# Tuning an antibody Fv against an anti-sigma factor antagonist

The target is an anti-sigma factor antagonist from Hydrogenophilales bacterium 28-61-23, possibly a single domain of the full protein. The site is mostly helical, with a hydrophobic patch flanked by polar and charged side chains.

Target sequence: MQIKLEAAPNKAVLKLNGRFDFHSHRDFRTAYEDAMQETGVHEIVIDFQDVDYLDSSALGMLLLLREKSEAVGKTVSLTGLQGMVKQVLEIANFGKLFTVTG

Starting Fv: VH: QVQLVQSGAEVKKPGASVKVSCKASGYVFVVFPVNWVRQAPGQGLEWMGWILAIFDKTNYAQKVQGRVTMTADTSTSTAYMDLRSLRSDDTAVYYCARLDPDFPGGEGMEGAVWGQGTTVTVSS VL: DIVMTQTPLSLSVTPGQPASISCKSSQSLLNSYGYTSLYWYLQKPGQPPQLLIYEASNRASGVPDRFSGSGSGTDFTLKISRVEAEDVGIYYCMQGLQLPYTFGQGTKVEIK

The predicted pose of the binder on its target:
Amino acid sequence: MQIKLEAAPNKAVLKLNGRFDFHSHRDFRTAYEDAMQETGVHEIVIDFQDVDYLDSSALGMLLLLREKSEAVGKTVSLTGLQGMVKQVLEIANFGKLFTVTG
Amino acid sequence: QVQLVQSGAEVKKPGASVKVSCKASGYVFVVFPVNWVRQAPGQGLEWMGWILAIFDKTNYAQKVQGRVTMTADTSTSTAYMDLRSLRSDDTAVYYCARLDPDFPGGEGMEGAVWGQGTTVTVSS
Amino acid sequence: DIVMTQTPLSLSVTPGQPASISCKSSQSLLNSYGYTSLYWYLQKPGQPPQLLIYEASNRASGVPDRFSGSGSGTDFTLKISRVEAEDVGIYYCMQGLQLPYTFGQGTKVEIK
């Protein structure tokens, strides 16, 4: 999986590309930890527009991101949900845990 | 807090079945596999299998394949392990656990949480 | 299956003295991402196992710093710098690289 970080006022957008699975965890953690340390960033946005697959470890990584972000007073939003990714996140009821946009 | 609470001790005869329950709380149950591990008296730990509820996926250790069924009730966040055709060498303490080797880092994670154990005694 | 071999199987230690436990795997536990899928557990008398060390060398939350893990590839060591009475129990290494997950035979640590 490739990750592109885009800065915006008050938020960091992590654009994910490809398969979000166990093999992605190091790169994903590095990307969001960098965003989490920025004092001007209050919202971390995970963009799934170009993600075609995710597994249960990806869901666990999102839950860990949420826990760590809340610990430093930052929120996490999910956007670009489609296809299988949208269905999986609905089954896991992530709309109760994350702000879902787009 | 992440917690796994198991059903009580069972005494069974050879040829019977046992169903052990494991109620999870404090985490998103369907996302993480529930592993089952047993320990015969005076012996080490033996992994039996796991269930991943979100995809209704199971994997069983070869030694118990064909005799074990692992299920989950997502509405109660409860996993079950049903072991059939019991033999005396199935006498053990049965644990449910989140082992989470597929989720890197135990730091800030409660992924290695074990239930209190369920003693199953198989005797004629 | 990956065979996990612990030595010694039993260890009697004077309080305050160090202890060292070896775990050897039948194949490398290094995954394709550079992580070592080796875990250490302590099972205290009458209790379920509890995680001490993950990924060969990282202490789990709440584990005292007198516990340390080291090693790579197939050879791993758990060290206790000063054994205390509460450290009594059976120590297990576990590999999580591939199914079935497998444990060492256990090392019983007792106080003299």

All structures and effects described here come from computational prediction, and none is measured. Numbering runs sequentially along each chain, without an antibody scheme. Binder residues are labelled heavy or light, and all others belong to the target.

At the start, heavy CDR-H1 and CDR-H2 cover the hydrophobic patch around Leu59, Leu63, Val88, Ile91 and Ala92. CDR-H3 runs across Ser56, Ser57 and Gly60 toward Phe22 and His25, with heavy Glu107 forming a salt bridge to Arg29. Light CDR-L1 meets His23, His25 and Arg26. Each candidate is built on the baseline, the best design up to that point, and compared with it.

## 1. Heavy V31H/F103L

Heavy Val31 in CDR-H1 rests against Leu59 and Leu63, while heavy Phe103 in CDR-H3 covers Ser56, Ser57 and Gly60. The predicted effect is negative, and the baseline stays. The complex has no reliable pose. A polar imidazole may suit the leucines poorly, or leucine may not replace a flat ring over glycine, but the two swaps cannot be separated.

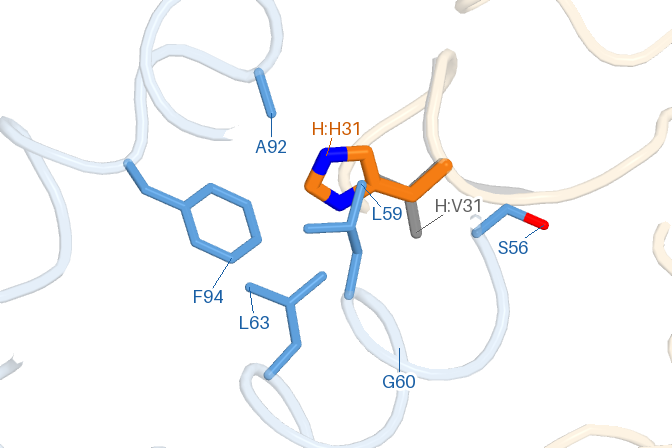
Heavy V31H laid onto the earlier pose near Leu59, Leu63 and Phe94, with the old side chain gray, the new one orange and target residues blue. Here and below, any dashes link polar atoms that lie close in one sampled model; the text goes by what most predictions agree on, which may be fewer bonds.

## 2. Heavy V31F

This time heavy Val31 changes alone, offering Leu59 and Leu63 an aromatic ring. Computed binding goes down and the swap is dropped. Again the binder cannot be placed with confidence. Since phenylalanine is hydrophobic too, the likely problem is size or shape: both rings tried here may need more room than valine does.

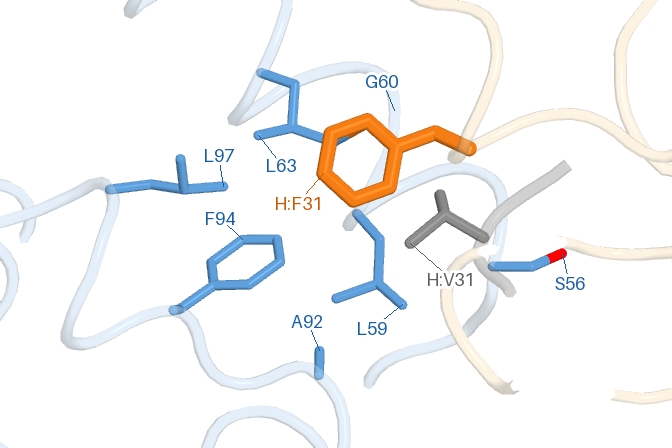
Heavy V31F with the target's Leu59, Leu63, Phe94 and Leu97.

## 3. Heavy I54Q and light Y35I

Heavy Ile54 in CDR-H2 touches Ile91 and Ala92. Light Tyr35 in CDR-L1 lies against His25 and Arg26 and hydrogen-bonds to the arginine. The candidate scores below the baseline and is set aside, with its pose uncertain. One swap puts an amide on a nonpolar surface and the other removes a hydrogen-bonding group, so either could be responsible.

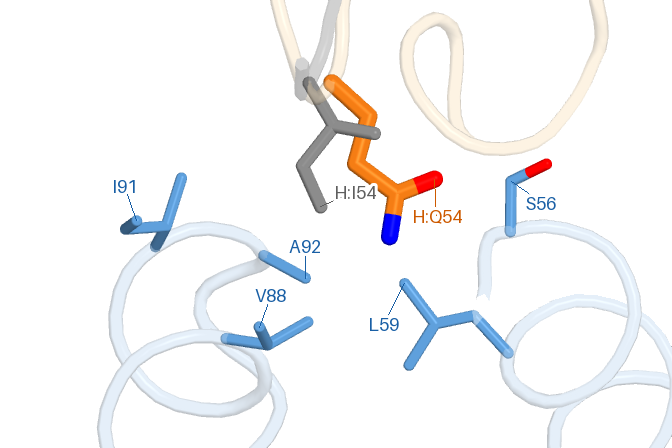
Heavy I54Q laid onto the earlier pose beside Leu59, Val88, Ile91 and Ala92.

## 4. Heavy G111K

Heavy Gly111 in CDR-H3 has no persistent contact with the target. With lysine there, computed binding goes up sharply, and this becomes the baseline. Heavy Lys111 forms a salt bridge with Glu67, while light Tyr35 loses its packing against His25. The gain probably comes from pairing a long, positive side chain with an available carboxylate, though replacing glycine may also restrain the loop. Other contacts shift in this model too, so some residues below have different neighbours than at the start.

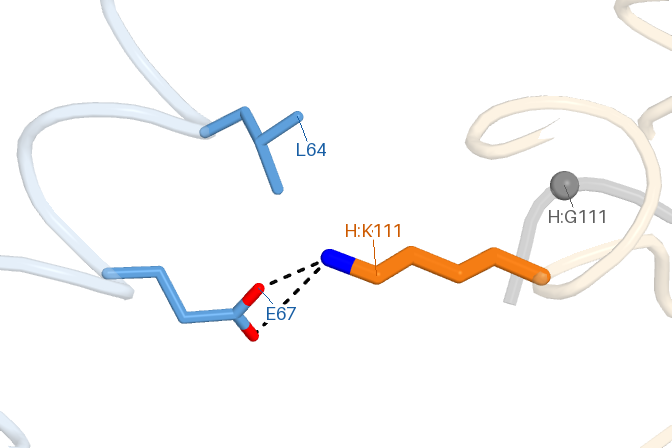
Heavy G111K with the target's Leu64 and Glu67.

## 5. Light G34Q

Light Gly34 in CDR-L1 also makes no steady contact. The predicted effect of glutamine is about neutral, so glycine stays. The new side chain only grazes Arg26, apparently too little to matter.

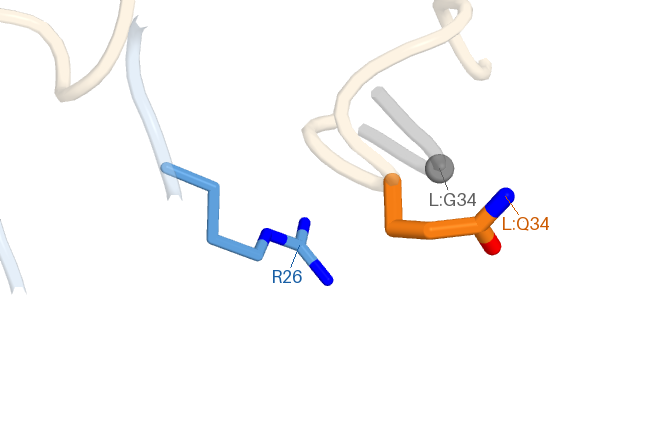
Light G34Q next to the target's Arg26.

## 6. Heavy I54T and light Y33F

Heavy Ile54 now sits among Leu59, Val88, Ile91 and Ala92. Light Tyr33 touches Phe22 and His25, hydrogen-bonds to the Phe22 backbone, and bonds to Arg26 through its own backbone. The candidate scores far below the baseline and is discarded. No dependable pose emerges. Threonine offers the patch less hydrocarbon and phenylalanine lacks the tyrosine hydroxyl, but this pair cannot tell us which loss matters.

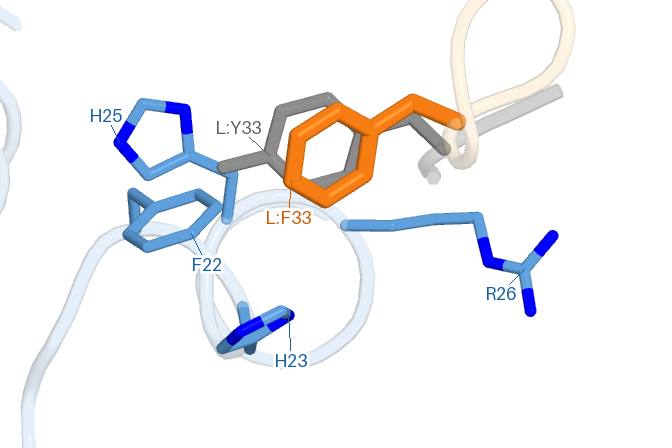
Light Y33F with Phe22, His23, His25 and Arg26.

## 7. Heavy L52I/F103Y

Heavy Leu52 in CDR-H2 contacts Ser56, and heavy Phe103 lies over Gly60. Both swaps are chemically conservative. Computed binding drops steeply, and neither is kept. The binder's placement becomes uncertain. Moving a branch or adding a hydroxyl could disturb a close fit against these small target residues, though the cause remains unresolved.

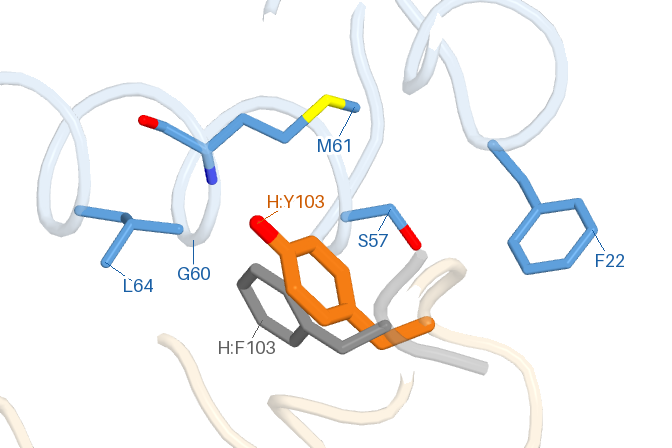
Heavy F103Y with Phe22, Ser57, Gly60, Met61 and Leu64.

## 8. Heavy V31F

This swap returns on the baseline carrying heavy Lys111, where heavy Val31 touches Phe94 as well as Leu59 and Leu63. The predicted effect is strongly negative, and valine stays. Once more the model finds no convincing pose. Seeing this on two backgrounds supports the idea of a recess too tight for a ring.

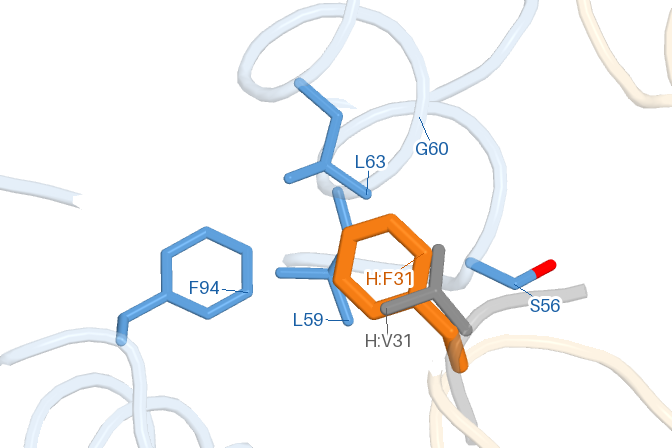
Heavy V31F among Leu59, Gly60, Leu63 and Phe94.

## 9. Heavy F55M and light Y35D

Heavy Phe55 in CDR-H2 spans the target's Asp55, Ser56 and Val88, while light Tyr35 has no steady partner in this baseline. The candidate scores below it and is not carried forward. Heavy Met55 keeps only the Asp55 contact, and light Asp35 gains a salt bridge with Arg26. Lost aromatic packing may outweigh the new charge pair, although neither swap is tested alone. A new salt bridge does not guarantee a better prediction.

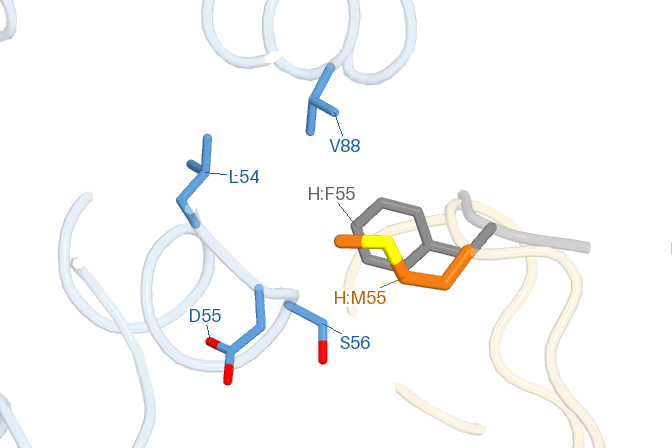
Heavy F55M with the target's Leu54, Asp55, Ser56 and Val88.

## 10. Heavy F103T

Here heavy Phe103, the ring over Gly60, is swapped on its own. Computed binding goes down, so the baseline holds. Heavy Thr103 makes no lasting target contact. Glycine leaves the helix surface open for a broad side chain to lie against, and threonine is probably too short to cover it. The leucine and tyrosine candidates also ranked lower, though each carried another swap.

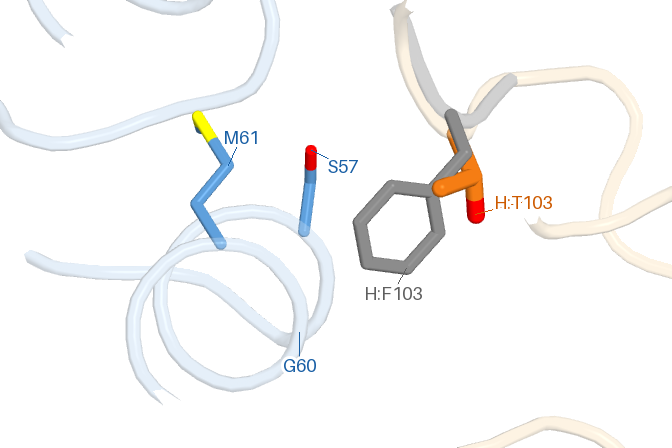
Heavy F103T with Ser57, Gly60 and Met61.

## 11. Heavy P104L

Heavy Pro104 in CDR-H3 touches His25 and Met61. The leucine candidate scores level with the baseline, and proline is retained. Heavy Leu104 contacts His25 and Leu64, and its backbone hydrogen-bonds to His25. This looks like an even exchange of nonpolar contacts, suggesting that the proline ring itself is dispensable.

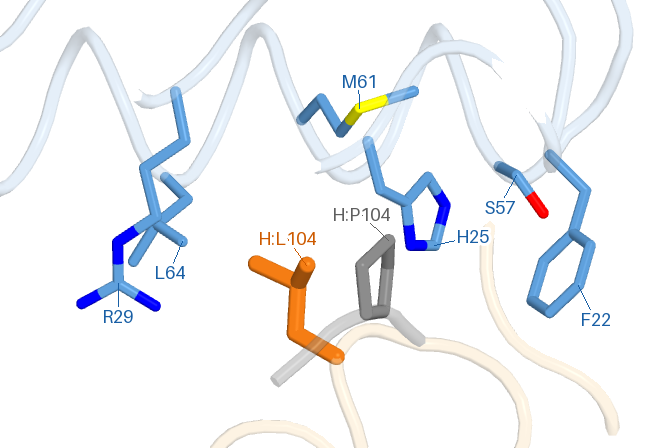
Heavy P104L with Phe22, His25, Met61 and Leu64.

## 12. Heavy F32Q

Heavy Phe32 in CDR-H1 leans on Leu63. With glutamine, the candidate falls far below the baseline and is dropped. Its pose is no longer well defined. A flexible amide is probably a poor partner for leucine, and the ring may also support the shape of its own loop.

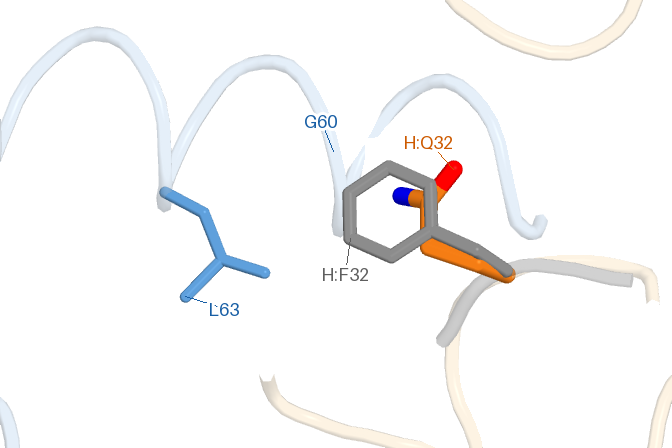
Heavy F32Q beside Gly60 and Leu63.

## 13. Heavy P104K

Heavy Pro104, against His25 and Met61, now becomes lysine. The predicted effect is negative, leaving the baseline unchanged. Heavy Lys104 touches Phe22 and His25 without forming a salt bridge, and heavy Glu107 loses contact with Leu64. Because leucine is tolerated, an unpaired charge in fairly nonpolar surroundings is a likelier explanation than the loss of proline.

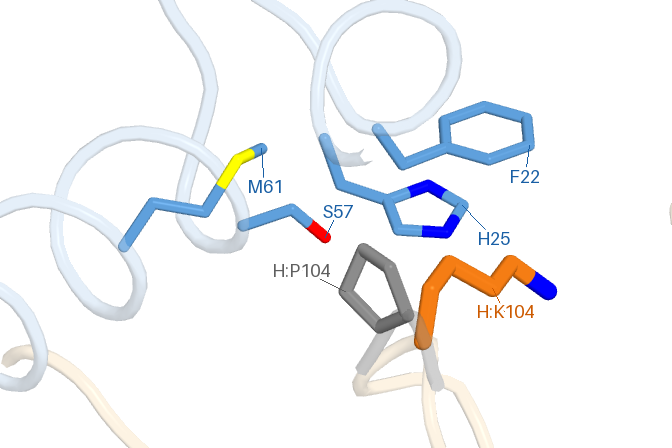
Heavy P104K with Phe22, His25, Ser57 and Met61.

## 14. Light Y33G

This swap removes the light Tyr33 side chain, which touches Phe22 and His25 and hydrogen-bonds to the Phe22 backbone. Computed binding is essentially unchanged, and the swap is not adopted. Light Gly33 preserves the backbone hydrogen bond to Arg26, and light Tyr35 gains one to His25. The ring and hydroxyl therefore seem expendable, perhaps with help from that neighbour. This points toward heavy I54T as the trouble in candidate 6, without proving it.

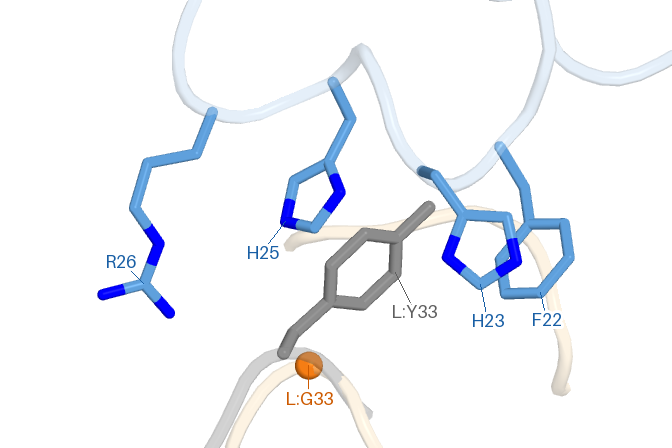
Light Y33G with Phe22, His23, His25 and Arg26.

## 15. Heavy P101I and light Y33E

Heavy Pro101 in CDR-H3 has no steady target contact, and light Tyr33 still lies against Phe22 and His25. The candidate scores above the baseline and replaces it, bringing both swaps forward.

Light Glu33 touches Phe22 and His23, hydrogen-bonds to His23 and keeps the backbone bond to Arg26. Heavy Ile101 makes no steady contact either, but the heavy Pro104 backbone gains a hydrogen bond to His25, and light Tyr35 now rests against Arg26. A carboxylate plausibly suits this histidine and arginine surface, while isoleucine could reshape CDR-H3. The credit belongs to the pair.

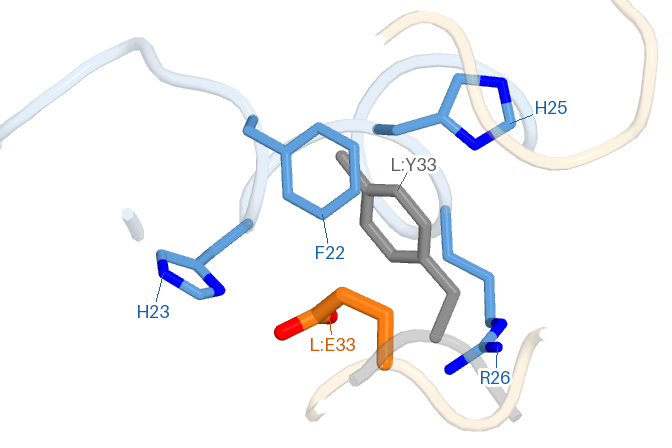
Light Y33E with Phe22, His23, His25 and Arg26.

## 16. Heavy F32T

Heavy Phe32, still against Leu63, is exchanged for a small, branched side chain. The predicted effect is large and negative, so phenylalanine stays. As with glutamine, the model cannot settle on a pose. Both replacements are smaller and more polar, which suggests a need for hydrophobic bulk here.

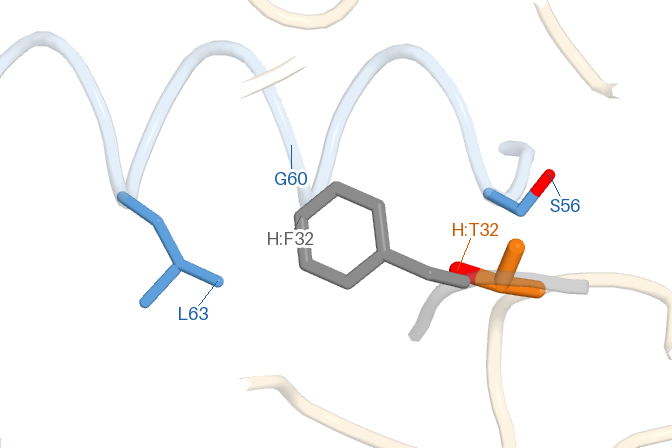
Heavy F32T near Ser56, Gly60 and Leu63.

## 17. Heavy G108V

Heavy Gly108 in CDR-H3 makes no consistent contact with the target. Computed binding goes up with valine, and the candidate becomes the baseline. Heavy Val108 has no steady partner either, and heavy Phe55 loses its contact with Ser56, so the contacts do not explain the gain. Valine might restrict the loop to a useful shape, but that is conjecture.

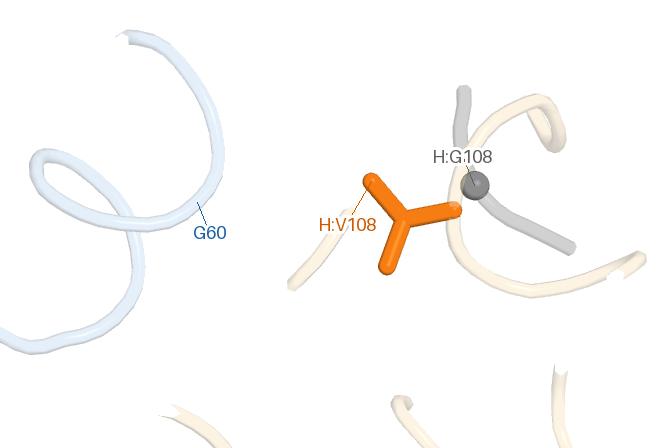
Heavy G108V with the target's Gly60.

## 18. Heavy I54F

Heavy Ile54, nestled among Leu59, Val88, Ile91 and Ala92, is enlarged to phenylalanine. The candidate scores far below the baseline and is set aside. It has no trustworthy pose. Hydrophobicity alone appears insufficient: together with the lower-ranked pairs containing glutamine and threonine, this suggests that the site favors both the shape and the nonpolar character of isoleucine.

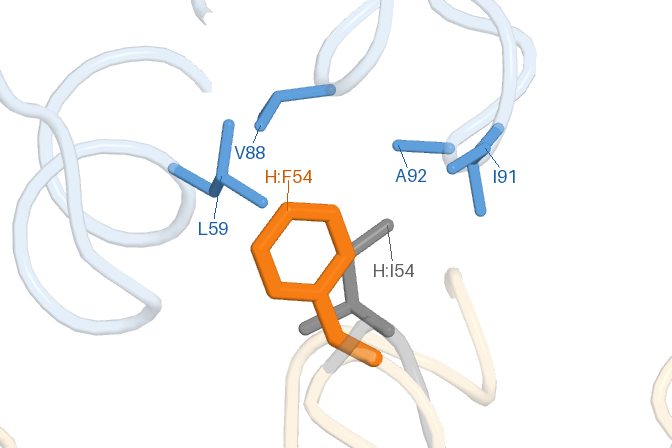
Heavy I54F among Leu59, Val88, Ile91 and Ala92.

## The final design

The best design is candidate 17, which carries heavy P101I/G108V/G111K and light Y33E. It scores far above the starting Fv, and its interface is predicted with confidence.

Final Fv: VH: QVQLVQSGAEVKKPGASVKVSCKASGYVFVVFPVNWVRQAPGQGLEWMGWILAIFDKTNYAQKVQGRVTMTADTSTSTAYMDLRSLRSDDTAVYYCARLDIDFPGGEVMEKAVWGQGTTVTVSS VL: DIVMTQTPLSLSVTPGQPASISCKSSQSLLNSEGYTSLYWYLQKPGQPPQLLIYEASNRASGVPDRFSGSGSGTDFTLKISRVEAEDVGIYYCMQGLQLPYTFGQGTKVEIK

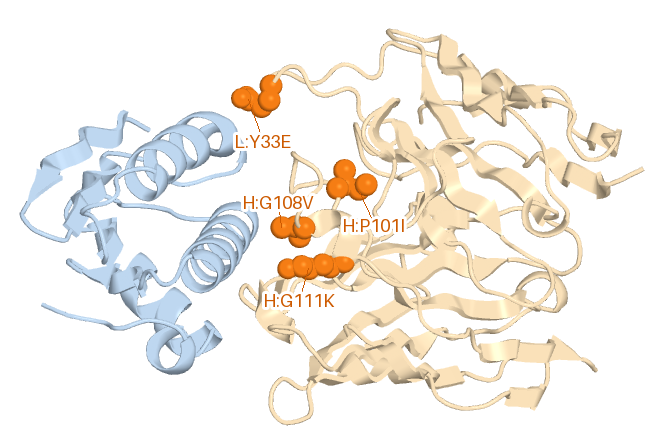
The whole final complex, with the target pale blue, the binder pale orange and side chains that differ from the start as orange spheres.

## What this target wants from a binder

The predictions favor a closely fitted hydrophobic centre. That means compact heavy Val31 against Leu59, Leu63 and Phe94, and branched heavy Ile54 against Leu59, Val88, Ile91 and Ala92. Aromatic rings are favored at heavy Phe32, beside Leu63, and heavy Phe103, over Ser56, Ser57 and Gly60. Heavy Leu52 and heavy Phe55 also contribute contacts, but were only changed in pairs.

Around that centre, the predictions favor charges with a matching partner. Heavy Lys111 opposite Glu67 gives the clearest gain, and heavy Glu107, never swapped, pairs with Arg29 and Lys68 in the final model. Light position 33 is more permissive, keeping its backbone bond to Arg26 as tyrosine, glycine or glutamate, with glutamate favored in combination with heavy Ile101. Heavy position 104 accepts proline or leucine, and valine is preferred to glycine at heavy 108 despite making no steady contact.

The changes to avoid, on these predictions, are rings at heavy 31 and 54, smaller polar side chains at heavy 32 and 103, and lysine at heavy 104.